# Editing a nanobody against barrier-to-autointegration factor-like protein

The target is a barrier-to-autointegration factor-like protein from Bilateria, possibly a single domain of it. Its site is mostly helical, with many acidic side chains beside a hydrophobic patch.

Target sequence: MSSTSQKHRNFVSEPMGDKPVTALSGIGEVLGERLERQGFDKAYVVLGQFLLLRKDEELFTEWLKDTTHANVHQADSCTQCLRDWCNAFL

Starting nanobody: EVQLVESGGGLVQPGGSLRLSCAASGFDIYLDKRIGWVRRAPGKGEELVARTIPILGITSYADSVKGRFTISADISKNTAYLQMNSLRVEDTAVYYCAKATRKKGTDYYDYDYWGQGTLVTVSS

Here is the predicted structure of the unmutated complex.
Amino acid sequence: MSSTSQKHRNFVSEPMGDKPVTALSGIGEVLGERLERQGFDKAYVVLGQFLLLRKDEELFTEWLKDTTHANVHQADSCTQCLRDWCNAFL
Amino acid sequence: EVQLVESGGGLVQPGGSLRLSCAASGFDIYLDKRIGWVRRAPGKGEELVARTIPILGITSYADSVKGRFTISADISKNTAYLQMNSLRVEDTAVYYCAKATRKKGTDYYDYDYWGQGTLVTVSS
Repeated sequence: MSSTSQKHRNFVSEPMGDKPVTALSGIGEVLGERLERQGFDKAYVVLGQFLLLRKDEELFTEWLKDTTHANVHQADSCTQCLRDWCNAFL
Repeated sequence: EVQLVESGGGLVQPGGSLRLSCAASGFDIYLDKRIGWVRRAPGKGEELVARTIPILGITSYADSVKGRFTISADISKNTAYLQMNSLRVEDTAVYYCAKATRKKGTDYYDYDYWGQGTLVTVSS
């Protein structure tokens, strides 16, 4: 694991509850709005997509880039965040 | 065993069309994550010209071929296609079908499960 942000550590340290998508590492206001327009309004909905893709990090990263126009670093941060959350709680 | 077999190359005049085929065996192309067409020409290195991720319904193209090339897949035949229209001399290359996987954290691709390649020559 390379480096992690405080946002990443905050997200993976506890159950996600009803947190907004902007709580995910790599997802700011702009990317969050794009996710919301596609029906992904909570972090747990984005987790659902990750799980539907069977936790395949490469597929999820590609999906996120396509859906939100995220750069590779933003998409990898979000993917890493979801992976680490799943490892902690699933 | 995973195999990819390309076909459909040949000699064509500028402005012409060709359809390349990539017959896959040993895996299901719908479930495969990334199928792409890569071309190699002298002095240019490798270029990923088109990619599809069938399970996500995503296609993407290099700027050099956008609007002229179309990638598709026929799930029942386990075959991917590259329709190349409005061909130009600079499209001359050996075209390979490959599984193209993005290197984490970059825009570079790793390629595996290459076919033998099919030569496309565009000249008058």

Every structure and binding outcome here comes from computation, and none has been measured. Residues are numbered sequentially along each chain, without an antibody numbering scheme.

At the start, all three of the binder's recognition loops meet the target: CDR1 near the target's Asp56, Glu58 and Leu59, CDR2 at Leu53, Glu62, Trp63 and Asp66, and CDR3 mainly at charged residues. Each trial edits the best design so far, called the parent.

## Trial 1: Histidine in place of Lys104

Should this edit take priority when choosing binders to make? No, predicted binding falls.

The binder's Lys104, in CDR3, forms a salt bridge with the target's Glu57, though it also lies near the target's positive Arg83. With histidine, which is mostly uncharged, the binder has no reliable placement. This parent may depend on that bridge.

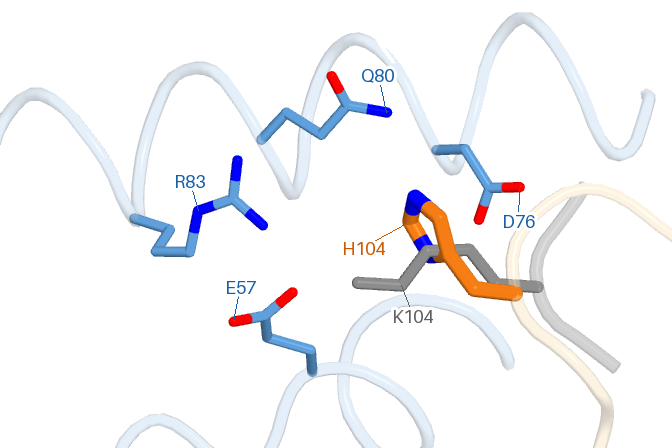
Histidine in place of Lys104, with the old side chain gray, the new one orange, and target residues Glu57, Asp76, Gln80 and Arg83 blue. Here and below, any dashes link polar atoms that lie close in one sampled model; the description keeps to bonds found in a majority of the models.

## Trial 2: Tyrosine in place of Lys33, serine in place of Thr101 and Lys104

Is it true that these edits leave binding unaffected? No, binding is expected to drop.

In CDR1, Lys33 pairs with the target's Asp56 and rests against its Leu59. In CDR3, Thr101 touches the target's Glu58. The variant's position is uncertain. Removing two salt-bridging lysines could explain the drop, but no single edit can be blamed.

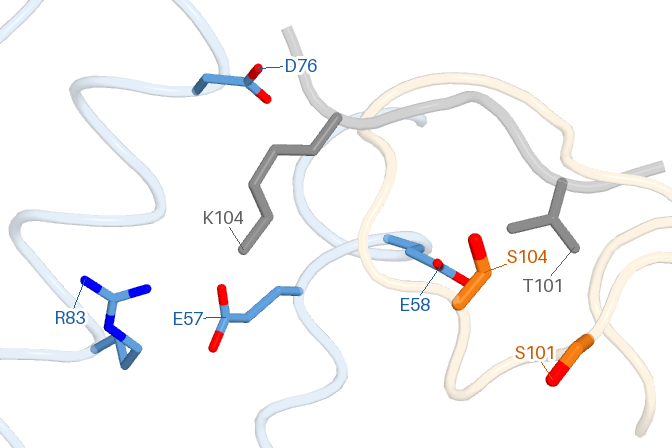
Serine in place of Lys104 and Thr101, overlaid on the parent's pose near target residues Glu57, Glu58, Asp76 and Arg83.

## Trial 3: Serine in place of Thr106

Does this edit improve, impair or maintain binding? It likely impairs it, according to the prediction.

Thr106, in CDR3, only grazes the target's Val72. Serine keeps the hydroxyl and gives up a methyl group, yet no dependable complex emerges. So faint a contact does not explain the loss.

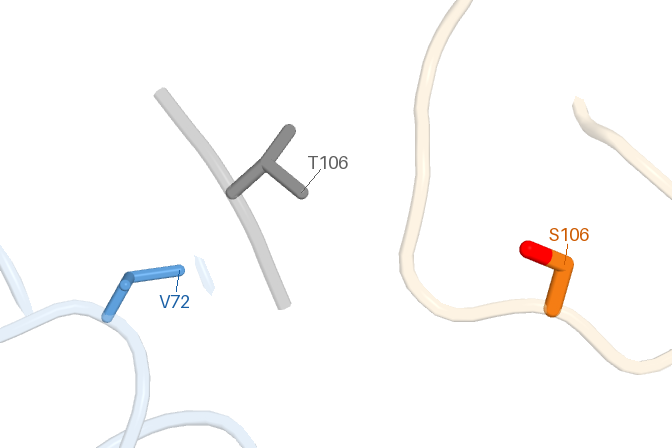
Serine in place of Thr106, overlaid on the parent's pose near the target's Val72.

## Trial 4: Tyrosine in place of Lys33, serine in place of Lys104 and Thr106

Would this variant outcompete the parent for the target? No, it is predicted to lose.

The edits remove the charges that pair with the target's Asp56 and Glu57 and trim the side chain beside its Val72. The new contacts cannot be trusted. Weaker electrostatic attraction is a plausible cause, although serine at 106 is also unfavorable alone.

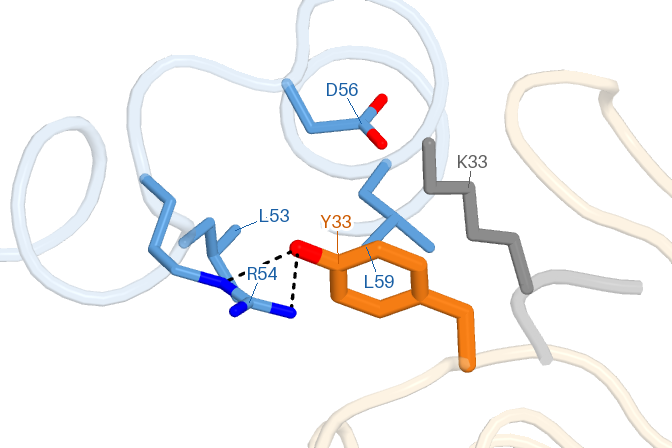
Tyrosine in place of Lys33, near target residues Leu53, Arg54, Asp56 and Leu59.

## Trial 5: Methionine in place of Lys33, arginine in place of Thr101, tyrosine in place of Lys104

What happens when the binder carries these edits? Modelled binding deteriorates.

Methionine resembles lysine's greasy stem, but neither it nor tyrosine can form a salt bridge. Arginine at 101 could in principle pair with the target's Glu58, yet it apparently fails to compensate, and the binder finds no convincing position.

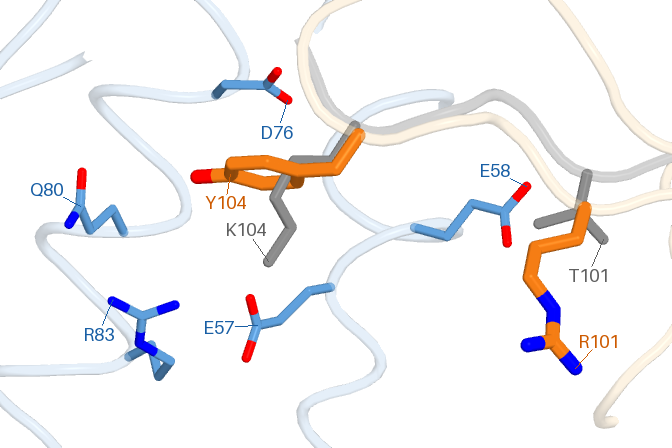
Tyrosine in place of Lys104 and arginine in place of Thr101, near target residues Glu57, Glu58, Asp76 and Arg83.

## Trial 6: Histidine in place of Ile58

Is this edit worth prioritizing? No, computed binding falls.

The binder's Ile58, in CDR2, lies against the target's Asp66. Histidine might seem a good partner for an acid, but the variant cannot be placed with confidence. The fit of isoleucine's branched side chain may matter more than polarity.

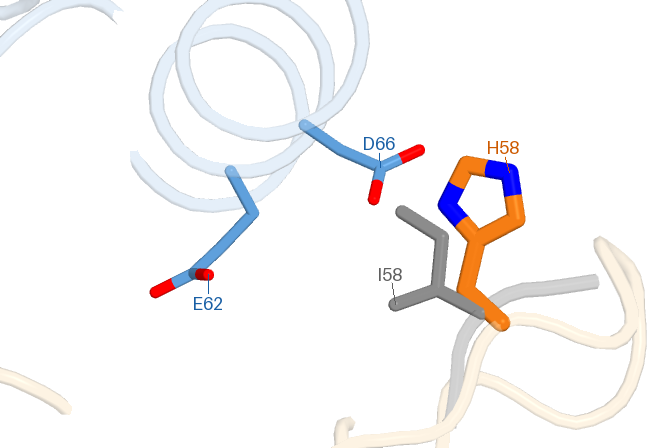
Histidine in place of Ile58, overlaid on the parent's pose near target residues Glu62 and Asp66.

## Trial 7: Serine in place of Lys104

Is it true that this edit alone makes no difference? No, predicted binding drops.

Serine is short and neutral, so it cannot reproduce the bridge to the target's Glu57, and the binding arrangement becomes uncertain. Any relief of repulsion from the target's Arg83 seems too small to offset this.

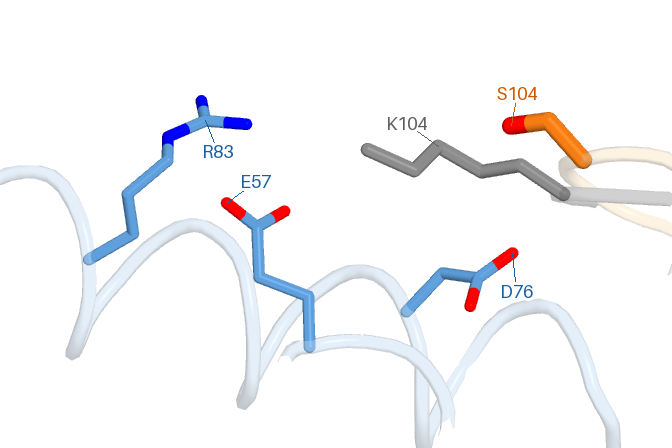
Serine in place of Lys104, near target residues Glu57, Asp76 and Arg83.

## Trial 8: Valine in place of Leu56

Is binding improved, impaired or maintained by this edit? The prediction is that it is impaired.

The binder's Leu56, in CDR2, nestles against the target's hydrophobic Leu53 and Trp63. Valine is also nonpolar, but it is shorter and may not reach them. The variant gives no trustworthy pose in which to check.

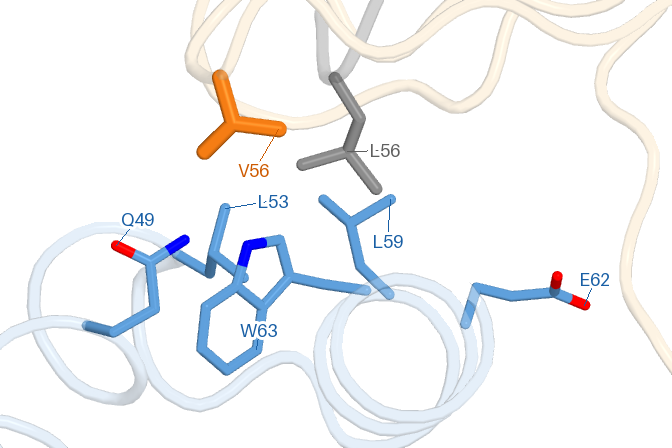
Valine in place of Leu56, near target residues Leu53, Leu59, Glu62 and Trp63.

## Trial 9: Tyrosine in place of Lys104

Would the tyrosine variant beat the parent to the target? No, it is expected to lose.

Tyrosine offers reach and a hydroxyl but no charge for the target's Glu57, and the binder's placement is again unreliable. Three different replacements have now fared worse, suggesting that in this parent lysine's charge counts for more than its size.

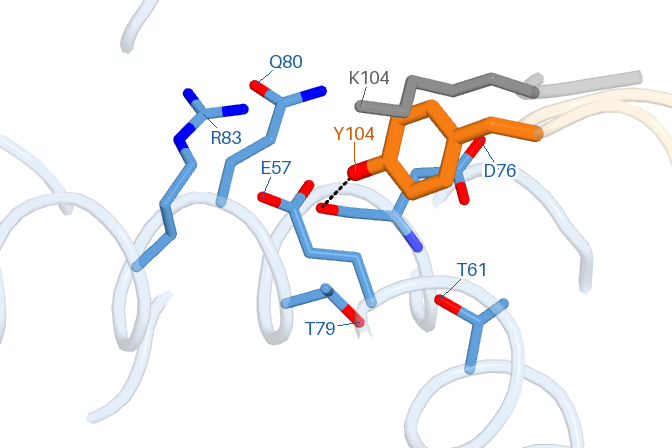
Tyrosine in place of Lys104, near target residues Glu57, Thr61, Asp76 and Arg83.

## Trial 10: Tryptophan in place of Leu31

What does this edit do to binding? Predicted binding improves, and the variant becomes the parent.

Leu31, in CDR1, has no consistent contact with the target, whereas tryptophan lies against the target's Arg54. A broad aromatic ring suits arginine's long stem and flat charged tip, so the added contact probably explains the gain.

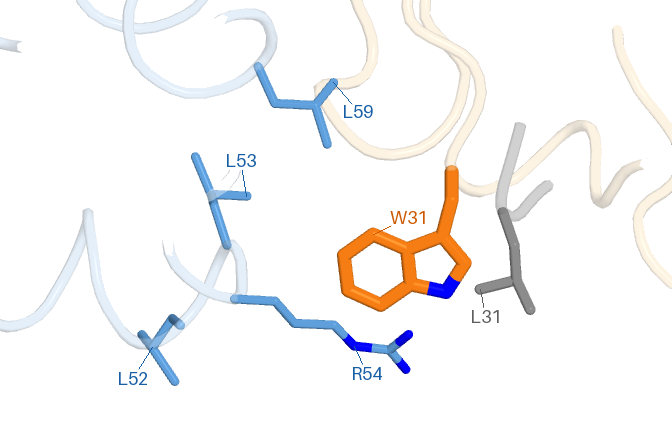
Tryptophan in place of Leu31, near target residues Leu52, Leu53, Arg54 and Leu59.

## Trial 11: Glycine in place of Ala100

Should this edit move up the list of binders to make? Yes, computed binding rises, and Gly100 joins Trp31 in the parent.

Neither residue at this CDR3 position touches the target consistently, so direct contacts do not explain the result. Glycine allows more backbone conformations and might let the loop settle differently.

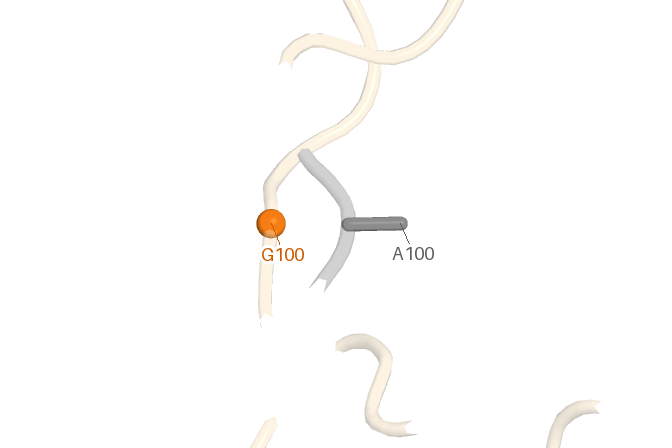
Glycine in place of Ala100, with no target residue close enough to draw.

## Trial 12: Phenylalanine in place of Trp31, tyrosine in place of Arg51, glycine in place of Asp107

Is it true that binding is indifferent to these edits? No, it is predicted to drop sharply.

In this parent, Trp31 covers the target's Leu53, Arg54 and Leu59. Arg51, in CDR2, just brushes the target's Glu62, and Asp107, in CDR3, forms a salt bridge with the target's Lys65. The variant has no credible pose. The smaller ring and the missing charge pair may both contribute, but the three effects cannot be separated.

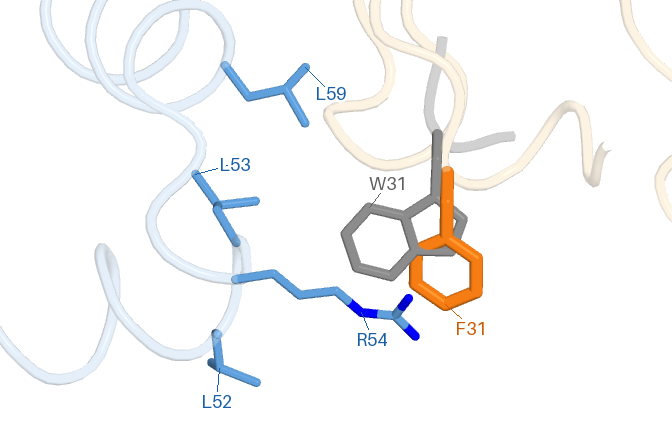
Phenylalanine in place of Trp31, near target residues Leu52, Leu53, Arg54 and Leu59.

## Trial 13: Leucine in place of Trp31, tyrosine in place of Lys33, serine in place of Thr101

Do these edits improve, impair or maintain binding? They are expected to impair it severely.

Leucine reverses the helpful edit of trial 10, tyrosine removes the charge facing the target's Asp56, and serine shrinks a side chain touching its Glu58. With no reliable complex to inspect, a combined loss of packing and charge pairing is only an inference.

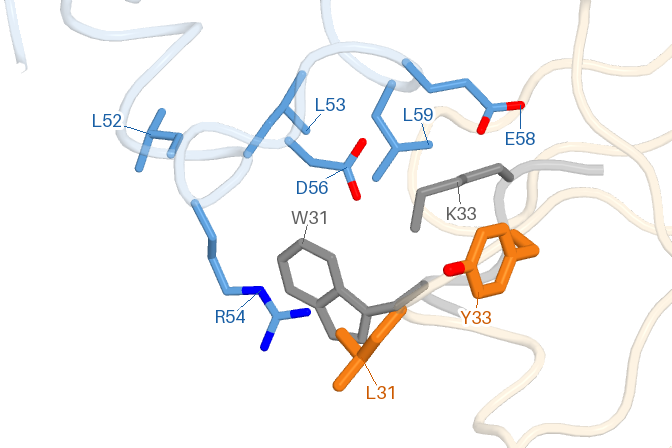
Leucine in place of Trp31 and tyrosine in place of Lys33, near target residues Leu53, Arg54, Asp56, Glu58 and Leu59.

## Trial 14: Proline in place of Ile58

Would the proline variant outcompete the parent? No, it is predicted to lose by a wide margin.

The parent's Ile58 still rests on the target's Asp66, while the variant cannot be positioned reliably. Proline restricts the backbone and lacks an amide hydrogen, so it may distort CDR2 besides giving up isoleucine's fit.

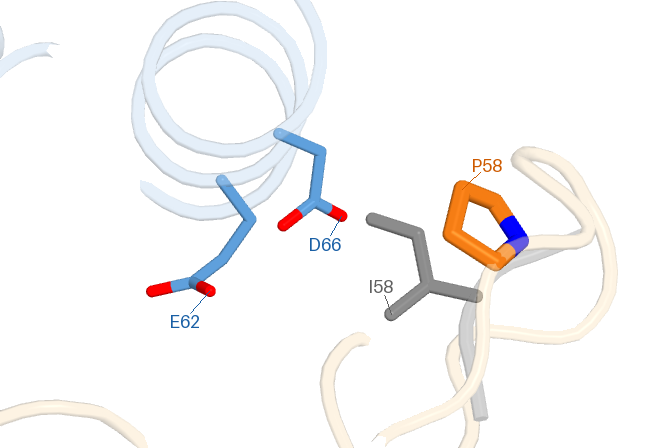
Proline in place of Ile58, near target residues Glu62 and Asp66.

## Trial 15: Methionine in place of Ile55

What happens to binding with methionine here? Modelled binding deteriorates.

Ile55, in CDR2, sits against the target's Leu59, and methionine meets the target's Leu53 instead. One hydrophobic contact is traded for another, which suggests that the compact, branched isoleucine fits better than a longer, more flexible chain.

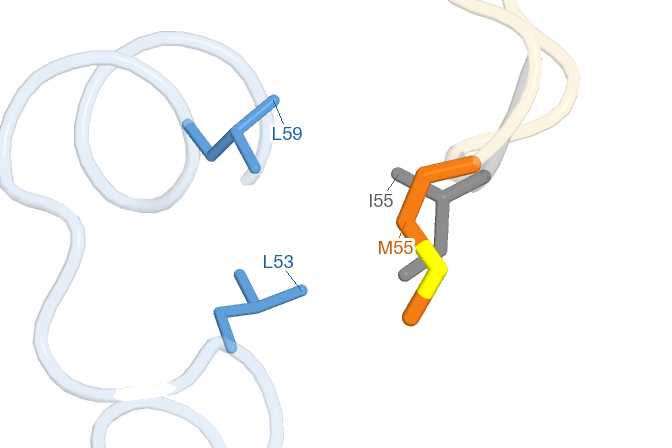
Methionine in place of Ile55, near target residues Leu53 and Leu59.

## Trial 16: Arginine in place of Lys33, glycine in place of Arg34, histidine in place of Lys104

Should this combination be a priority to make? Yes, predicted binding rises greatly, and all three edits pass into the parent.

Arg33 keeps lysine's salt bridge to the target's Asp56 and its packing against Glu58 and Leu59. The binder's Arg34, in CDR1, starts out paired with the target's Glu58 but only skims Glu62 in the outgoing parent, and glycine makes no lasting contact. His104 gives up the bridge to the target's Glu57, escapes the like charge of its Arg83 and lightly touches its Asp76. The binder's Arg102 also loses a backbone hydrogen bond to the target's Glu58.

These contacts do not account for so large a gain, and no edit can take the credit alone. Histidine at 104 is unfavorable in trial 1, so either its effect depends on the surrounding sequence or the other edits outweigh it.

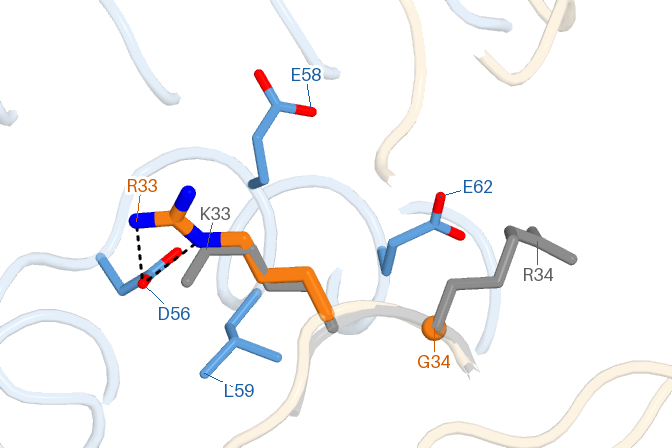
Arginine in place of Lys33 and glycine in place of Arg34, near target residues Asp56, Glu58, Leu59 and Glu62.

## Trial 17: Lysine in place of Arg51

Is it true that this edit leaves binding unaffected? Yes, predicted binding is essentially level, and the parent keeps arginine.

Arg51 now forms a salt bridge with the target's Glu62. Lysine makes no stable contact, but the binder's Arg102 gains a bridge to that same glutamate, which may make up the difference.

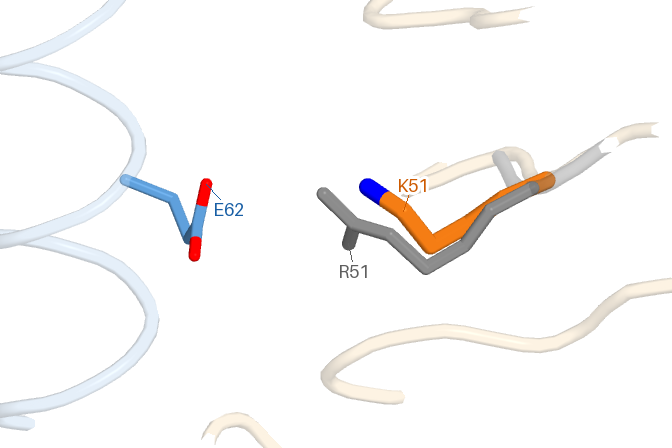
Lysine in place of Arg51, near the target's Glu62.

## What this target wants from a binder

The best design is the variant from trial 16, carrying Trp31, Arg33, Gly34, Gly100 and His104. It is predicted to bind far better than the start, with moderate confidence in the modelled interface.

Final sequence: EVQLVESGGGLVQPGGSLRLSCAASGFDIYWDRGIGWVRRAPGKGEELVARTIPILGITSYADSVKGRFTISADISKNTAYLQMNSLRVEDTAVYYCAKGTRKHGTDYYDYDYWGQGTLVTVSS

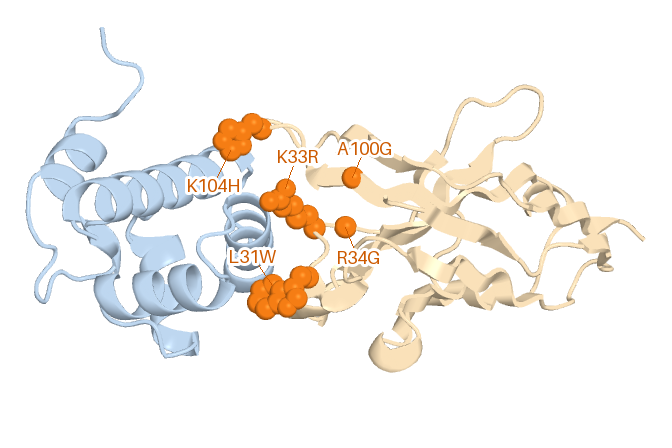
The whole final complex, with the target pale blue, the binder pale orange, and side chains that differ from the start as orange spheres.

The predictions favor well-fitted hydrophobic side chains around the target's Leu53, Arg54, Leu59 and Trp63. On the binder, that means a large aromatic ring at 31, isoleucine at 55 and leucine at 56. Isoleucine at 58 extends the packing to the target's Asp66.

They also favor complementary charges. The binder's Arg33 pairs with the target's Asp56, Arg51 with Glu62, Arg102 with Glu58 and Asp76, and Asp107 with Lys65, although lysine is tolerated at 51. The binder's Gly105 backbone and Tyr109 add hydrogen bonds to the target's Asp76 and Glu62, respectively. Most of these polar contacts are never tested singly. Glycine at binder position 100 helps without steady contact, while Arg33, Gly34 and His104 are supported only as a set.

The predictions argue against valine at binder position 56, methionine at 55, histidine or proline at 58, and serine at 106. Replacing Lys104 alone is unfavorable in the starting design, as is every tested combination that shrinks Trp31 or removes the positive charge at 33.